Scientist: The target is a DUF427 domain-containing protein from Kordiimonas: MPVKHNNETVNGPGYAKNPDHQVNCENVTIDIKVSAAGVLLSRAQNAILLTETGYSPQYYVPRSAINFDALKEISLSTYCPFKGQARYWAIKDDEEDTPVLWGYDDPYLEVKQLSACAAFYTDRVEFRVTE

The starting design is an antibody Fv: VH: EVQLVESGGGLMRPGGSLKLSCAASGFDFSSSEMSWVRQTPEKRLEWVAYIFVLERVKYYADTEKGRFTISRDNAKNTLYLQLSSLKIEDTAMYYCVRIQGNRGARLYWGQGTSVTVSS VL: DIKMTQSPSSMYASLGERVTFTCKASQDIFFGLSWFQQRPGKSPKTLIYRASSLMDGVPSRFSGSGSGQDYSLTISSLEYEDMGVYFCLQNDMLPWTFGGGTKLELK

Backbone model:
Amino acid sequence: MPVKHNNETVNGPGYAKNPDHQVNCENVTIDIKVSAAGVLLSRAQNAILLTETGYSPQYYVPRSAINFDALKEISLSTYCPFKGQARYWAIKDDEEDTPVLWGYDDPYLEVKQLSACAAFYTDRVEFRVTE
Amino acid sequence: EVQLVESGGGLMRPGGSLKLSCAASGFDFSSSEMSWVRQTPEKRLEWVAYIFVLERVKYYADTEKGRFTISRDNAKNTLYLQLSSLKIEDTAMYYCVRIQGNRGARLYWGQGTSVTVSS
Amino acid sequence: DIKMTQSPSSMYASLGERVTFTCKASQDIFFGLSWFQQRPGKSPKTLIYRASSLMDGVPSRFSGSGSGQDYSLTISSLEYEDMGVYFCLQNDMLPWTFGGGTKLELK
Repeated sequence: MPVKHNNETVNGPGYAKNPDHQVNCENVTIDIKVSAAGVLLSRAQNAILLTETGYSPQYYVPRSAINFDALKEISLSTYCPFKGQARYWAIKDDEEDTPVLWGYDDPYLEVKQLSACAAFYTDRVEFRVTE
Repeated sequence: EVQLVESGGGLMRPGGSLKLSCAASGFDFSSSEMSWVRQTPEKRLEWVAYIFVLERVKYYADTEKGRFTISRDNAKNTLYLQLSSLKIEDTAMYYCVRIQGNRGARLYWGQGTSVTVSS
Repeated sequence: DIKMTQSPSSMYASLGERVTFTCKASQDIFFGLSWFQQRPGKSPKTLIYRASSLMDGVPSRFSGSGSGQDYSLTISSLEYEDMGVYFCLQNDMLPWTFGGGTKLELK
């Protein structure tokens, strides 16, 4: 019985305090391969390149290109006033539940494209980019 | 072993130009974000420039805007910094830095190359 | 820009002492803090990333802690090889900004 809302028509509230903040989502053709301990976690031929004021760029990989059978959702959740509520995944057999992937199921209007994607912690997996 | 070896530094007059190089080995250079950081004679550390795995995505410190160009050649595993319109204030040891990870990432430092600008 | 403050510029300690360095950010940096050591005439060497994580090969006598705006680096028992200058860095946001450093000298 949780109340649902759809943020895809809602601007991120963070812009009220930071009106000059910019977030840009660009579709890019790029070969991304992600693995951990010999297990393939993702192979993608495209991604969203997210750029954001004050932060280095971040790839968001299509969820359809992610091997969720090798992952487990964990109870961690965080909030970004520009993107929305994030959920997290760890490697399925990792007893410490170290997050390796995050995503926004209901992102704000400015970044609505992120709903179909997720991003990896690139220092916690083997993350390769090939042009 | 991560190795970062800078070269191309030297003694220049104000208004001159130099191109610094950083030869990288021991890691997947083409999948790594990279940066330049400099250390002044007073030992203050200053971030200079950042480059993403896609070369077209670059950021510069405000004091260097329009004078410096960061670039990379992934086929040669080499990072570059083109310094132009040099000022005395650009005198520093310039370090190539490998970034491993997202925000709060691991940083690996090169050996440094010295740039001296004096009249 | 996020201002990073390290004070004092010098610190004196004896071999075997516990030494603590402090670093204060002008705003929350969300654990995006690194510590690095620079020995005389050498390039910097990262010791700690993400406030508390040890880089590979760094002795376990080094530890990092803190959150929000206030961060610390501790050497549990000082060794002779630990002499040098210690810097903090925030790399949560661009531009990266550095503390002024604290020189560790033998007492």

How does it sit?

Colleague: Every contact and outcome here reflects a computed picture of the interface, with nothing measured in a lab. Numbering is sequential along each chain, with HC and LC marking the binder's heavy and light chains. CDR-H2 lies against target L49, P57 and Y59, CDR-H3 reaches target Y55, Q58 and T122, and CDR-L3 meets target G54. Salt bridges form with target E26, D123 and R128.

Scientist: What happens with HC G101Q and R103P in CDR-H3? The glycine grazes target T122 and D123, and the arginine rests on target Y55.

Colleague: This candidate comes out far behind the start in the prediction. It has no reliable placement, so contacts cannot explain why. Either edit might distort the loop.

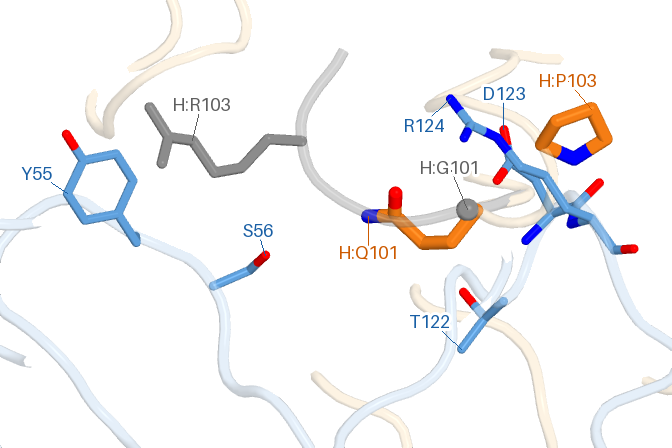
HC G101Q and R103P are overlaid on the earlier pose, with old side chains gray, new ones orange, and target Y55, T122 and D123 among the blue residues. Here and below, any dashes link polar atoms that lie close in one sampled model; the text follows the consensus of the predictions, so the two can differ.

Scientist: And HC D28E with LC L94F? The aspartate forms a salt bridge with target R128, while the leucine shares a backbone hydrogen bond with target G54.

Colleague: The predicted effect is positive, making this the incumbent, the design that further edits build on. Both interactions persist, the glutamate also leans on target R128, and the phenylalanine covers target G54, Y55 and S56. That added packing may help, though neither edit is isolated.

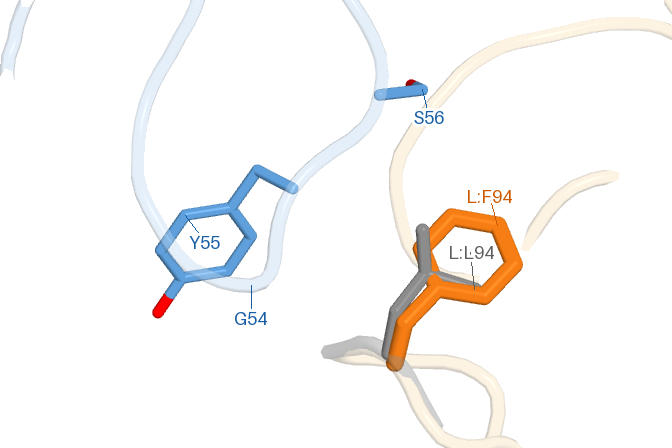
LC L94F is shown beside target G54, Y55 and S56.

Scientist: What about HC V57H and LC F94I? The valine touches target P57, and the phenylalanine covers that neighboring loop.

Colleague: The predicted effect is about neutral, so the incumbent stays. Histidine adds target L49, while isoleucine keeps the backbone bond but packs only against target S56. Gains and losses may cancel.

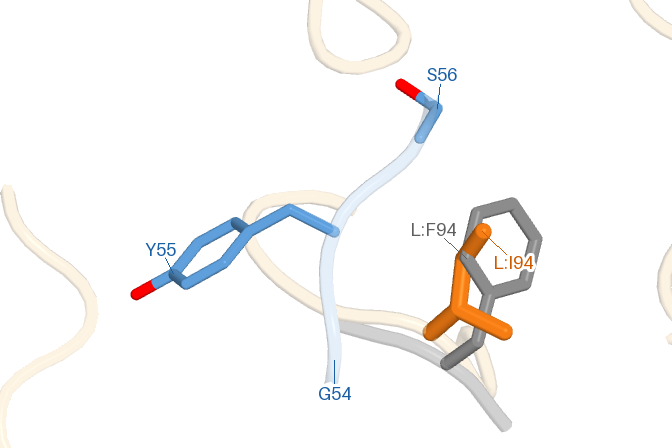
LC F94I appears with target G54, Y55 and S56.

Scientist: Take HC S31G and L54M. The serine hydrogen-bonds to the backbone of target V129, and the leucine contacts target I30.

Colleague: The predicted effect is strongly negative. Glycine makes no lasting contact, and methionine lies against target V28 and Y59. Losing the serine's bond is a plausible cause, but the methionine could contribute.

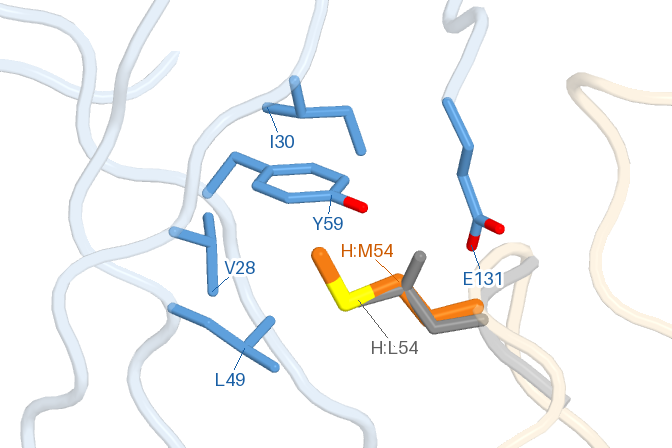
HC L54M is drawn near target V28, I30 and Y59.

Scientist: How do HC E28D and R106A fare? The old residues form salt bridges with target R128 and D123, respectively.

Colleague: They come out ahead in the prediction, and both carry forward. The restored aspartate only brushes target R128, and alanine has no stable contact, but HC N102 gains hydrogen bonds to target F120 and T122. Removing the long arginine may let CDR-H3 settle better, although the pairing leaves the credit uncertain.

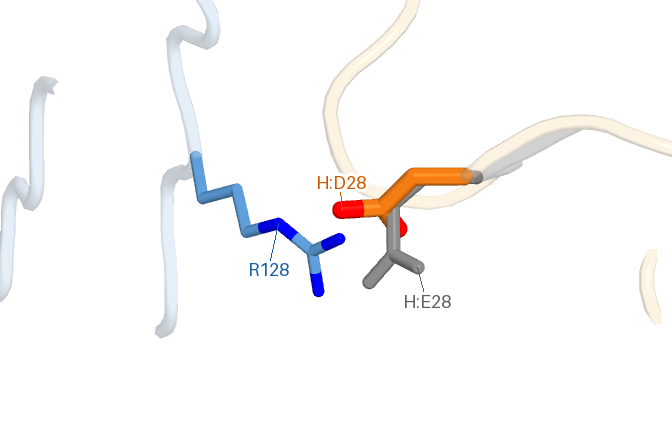
HC E28D is shown with target R128.

Scientist: Consider HC E33H with LC D92S. The glutamate lightly touches target S56 and P57, as the aspartate does target Y55.

Colleague: In the prediction, the pair falls far behind the incumbent. No dependable pose emerges, so the cause is unclear, though each edit removes a negative charge.

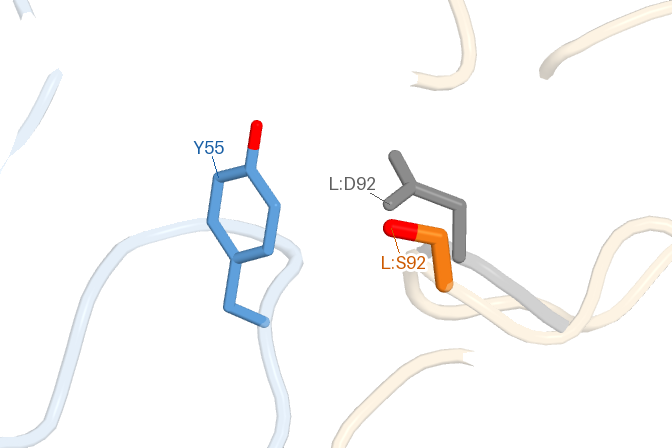
LC D92S appears near target Y55.

Scientist: What of HC R56K and N102L? The arginine pairs with target E26. The asparagine hydrogen-bonds to target Q58, T122 and the F120 backbone, and packs against target Y121 and T122.

Colleague: The predicted effect is large and negative. Lysine preserves the salt bridge, while leucine contacts target W102 and Y121 without any of those hydrogen bonds. This site probably needs a polar group, though the lysine may share the blame.

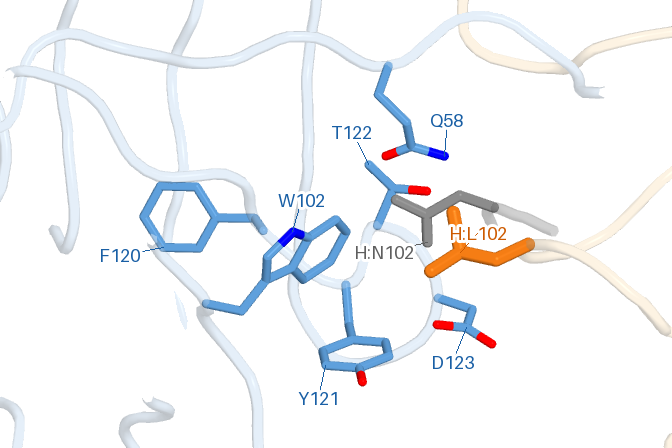
HC N102L is drawn among target Q58, W102, F120, Y121 and T122.

Scientist: And HC Y50S with V53A? The tyrosine lies over target S56 and P57, and the valine meets target Y59.

Colleague: That candidate comes out behind in the prediction. Neither smaller residue holds a contact, and gains elsewhere, including a bond from HC E33 to target S56, apparently cannot replace the lost packing.

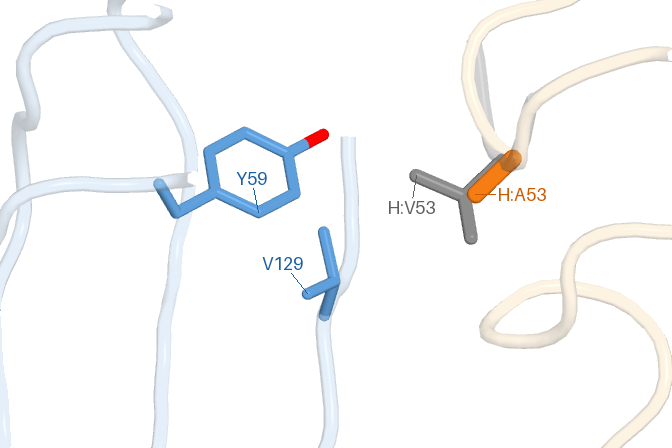
HC V53A is shown with target Y59 and V129.

Scientist: What does HC F52L do alone? The ring sits against target L49, P57 and Y59.

Colleague: Its predicted effect is strongly negative. Leucine retains target L49 and P57, but both it and HC V53 lose target Y59. The broad aromatic ring seems necessary to span this hydrophobic patch.

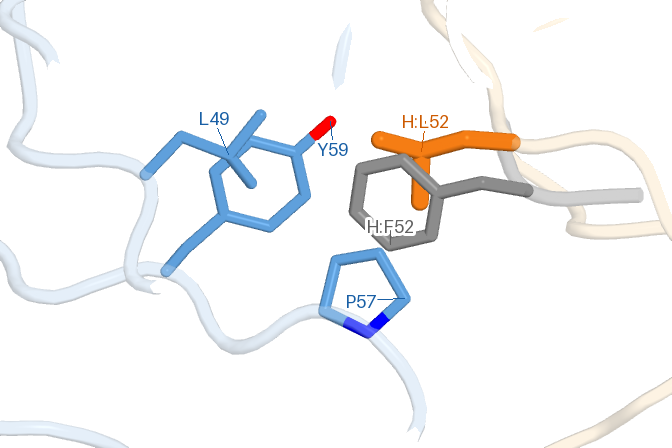
HC F52L appears against target L49, P57 and Y59.

Scientist: Suppose HC G101Q comes with R103L, replacing the glycine that skims target T122 and D123 and the arginine on target Y55.

Colleague: It lands far behind in the prediction, with no trustworthy pose. Proline therefore isn't required for such a setback. The shared glutamine is a suspect, since glycine permits unusual backbone shapes, but both candidates also lose the arginine.

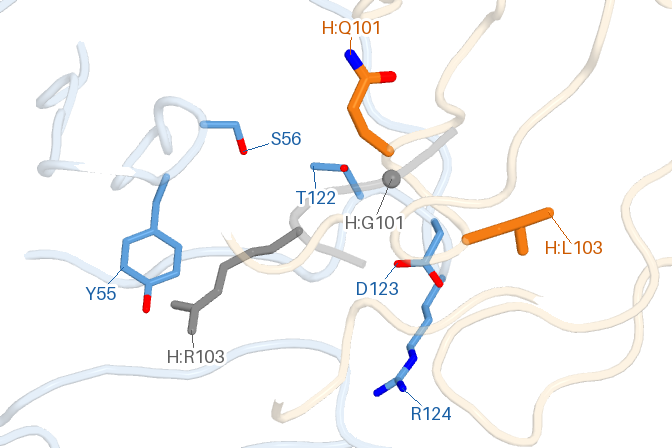
HC G101Q and R103L are overlaid on the earlier pose near target Y55, T122 and D123.

Scientist: How about HC E33V, where the glutamate just grazes target S56 and P57?

Colleague: It comes out roughly level in the prediction and isn't kept. Valine has no persistent contact, while LC Y49 picks up target D123. The glutamate's charge looks dispensable, which points toward the histidine or LC D92S in the earlier pair.

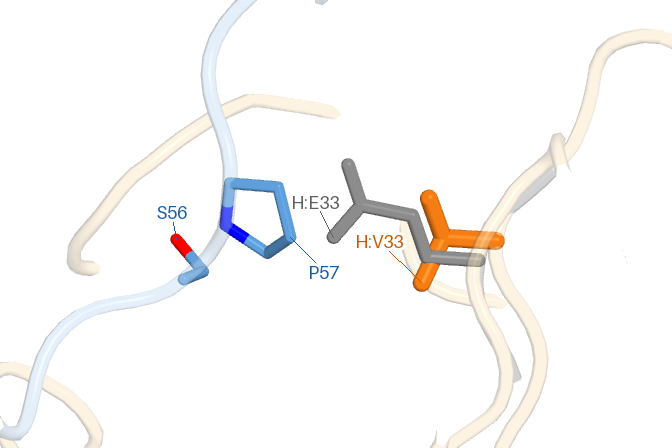
HC E33V is drawn beside target S56 and P57.

Scientist: And HC N102Q? The asparagine still bonds to target Q58, F120 and T122.

Colleague: Here the predicted effect is positive, giving a new incumbent. Glutamine keeps those partners, while HC R103 and HC Y59 gain hydrogen bonds to target Y55. The longer amide may preserve the polar network while letting other residues seat better.

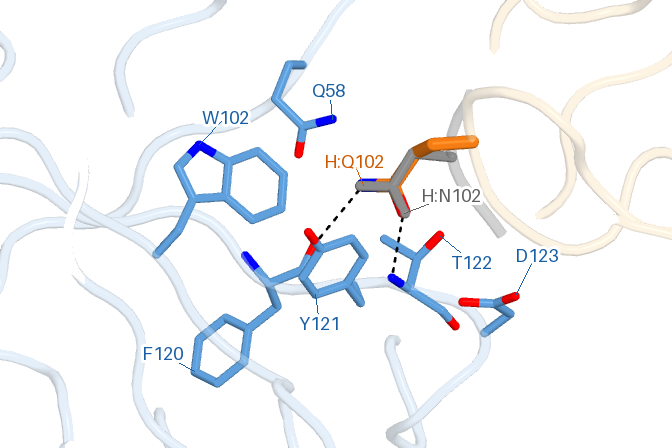
HC N102Q is shown among target Q58, F120, Y121 and T122.

Scientist: What about HC D28T with L54I? In this incumbent, the aspartate forms a salt bridge with target R128 and the leucine touches target E131.

Colleague: The pair comes out behind in the prediction. Threonine hydrogen-bonds to and rests against target R128, and isoleucine meets target Y59. The cost might lie in the lost charge pairing or in isoleucine's different branching.

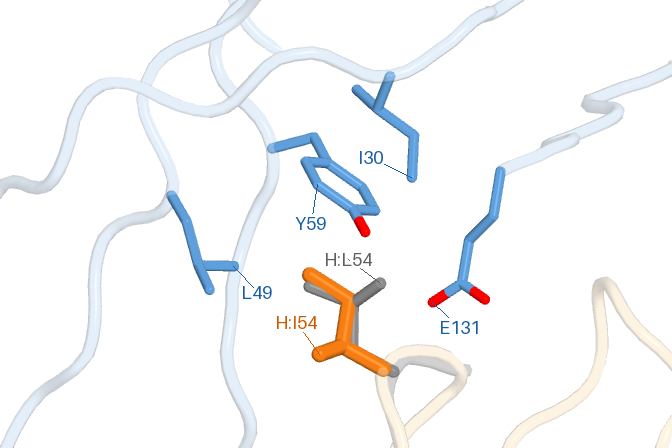
HC L54I appears near target I30, Y59 and E131.

Scientist: What follows from HC A105S? That alanine has no regular contact with the target.

Colleague: A strongly negative predicted effect. Serine makes no lasting contact either, yet HC Q102 loses its bonds to target T122, and LC F94 its packing against target G54. The added hydroxyl may act indirectly by reshaping CDR-H3.

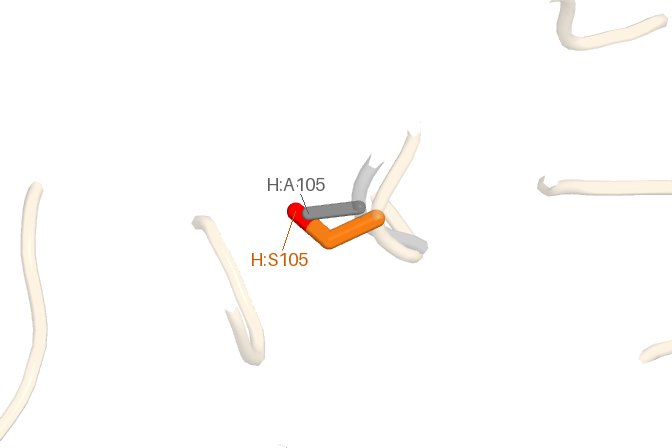
HC A105S is shown with no target residue near enough to draw.

Scientist: And HC V53T, where the valine leans on target Y59?

Colleague: It comes out ahead in the prediction and is kept. Threonine hydrogen-bonds to target Y59 and packs against target V129, although HC Y59 loses its bond to target Y55. It likely benefits from adding a hydroxyl while retaining valine's shape.

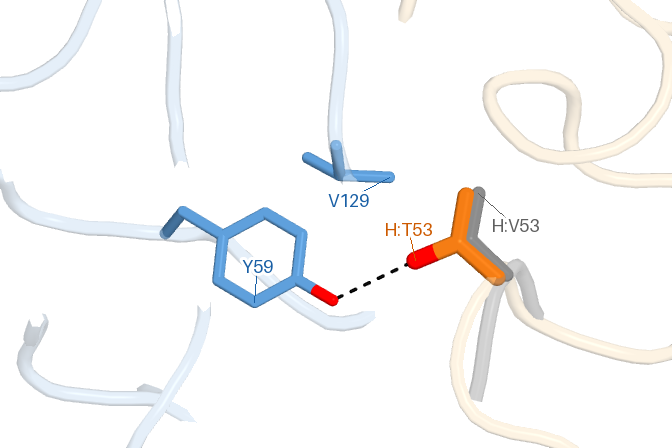
HC V53T is drawn with target Y59 and V129.

Scientist: Which design is best overall?

Colleague: That last incumbent, which carries HC V53T, N102Q and R106A with LC L94F and comes out far ahead of the start in the prediction: VH: EVQLVESGGGLMRPGGSLKLSCAASGFDFSSSEMSWVRQTPEKRLEWVAYIFTLERVKYYADTEKGRFTISRDNAKNTLYLQLSSLKIEDTAMYYCVRIQGQRGAALYWGQGTSVTVSS VL: DIKMTQSPSSMYASLGERVTFTCKASQDIFFGLSWFQQRPGKSPKTLIYRASSLMDGVPSRFSGSGSGQDYSLTISSLEYEDMGVYFCLQNDMFPWTFGGGTKLELK

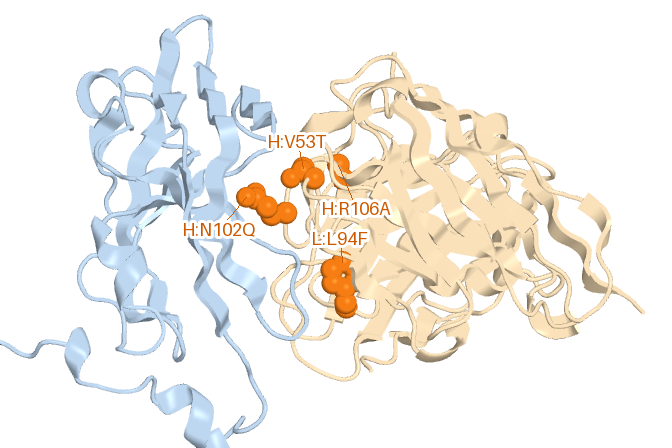
The final complex shows the target in pale blue and the binder in pale orange, with side chains that differ from the start as orange spheres.

Scientist: So what does this target want from a binder?

Colleague: The predictions favor an aromatic ring at HC 52 across target L49, P57 and Y59, a small branched hydroxyl side chain at HC 53, and an amide at HC 102, preferably glutamine, bonding to target Q58, F120 and T122. With less certainty, since the edits come paired, they favor a bulky hydrophobic residue at LC 94, tyrosine at HC 50, serine at HC 31, alanine at HC 106 and an acid at HC 28 facing target R128. They disfavor shrinking the CDR-H2 packing residues, replacing HC G101 and R103 together, and putting serine at HC 105, even though that position sits away from the target.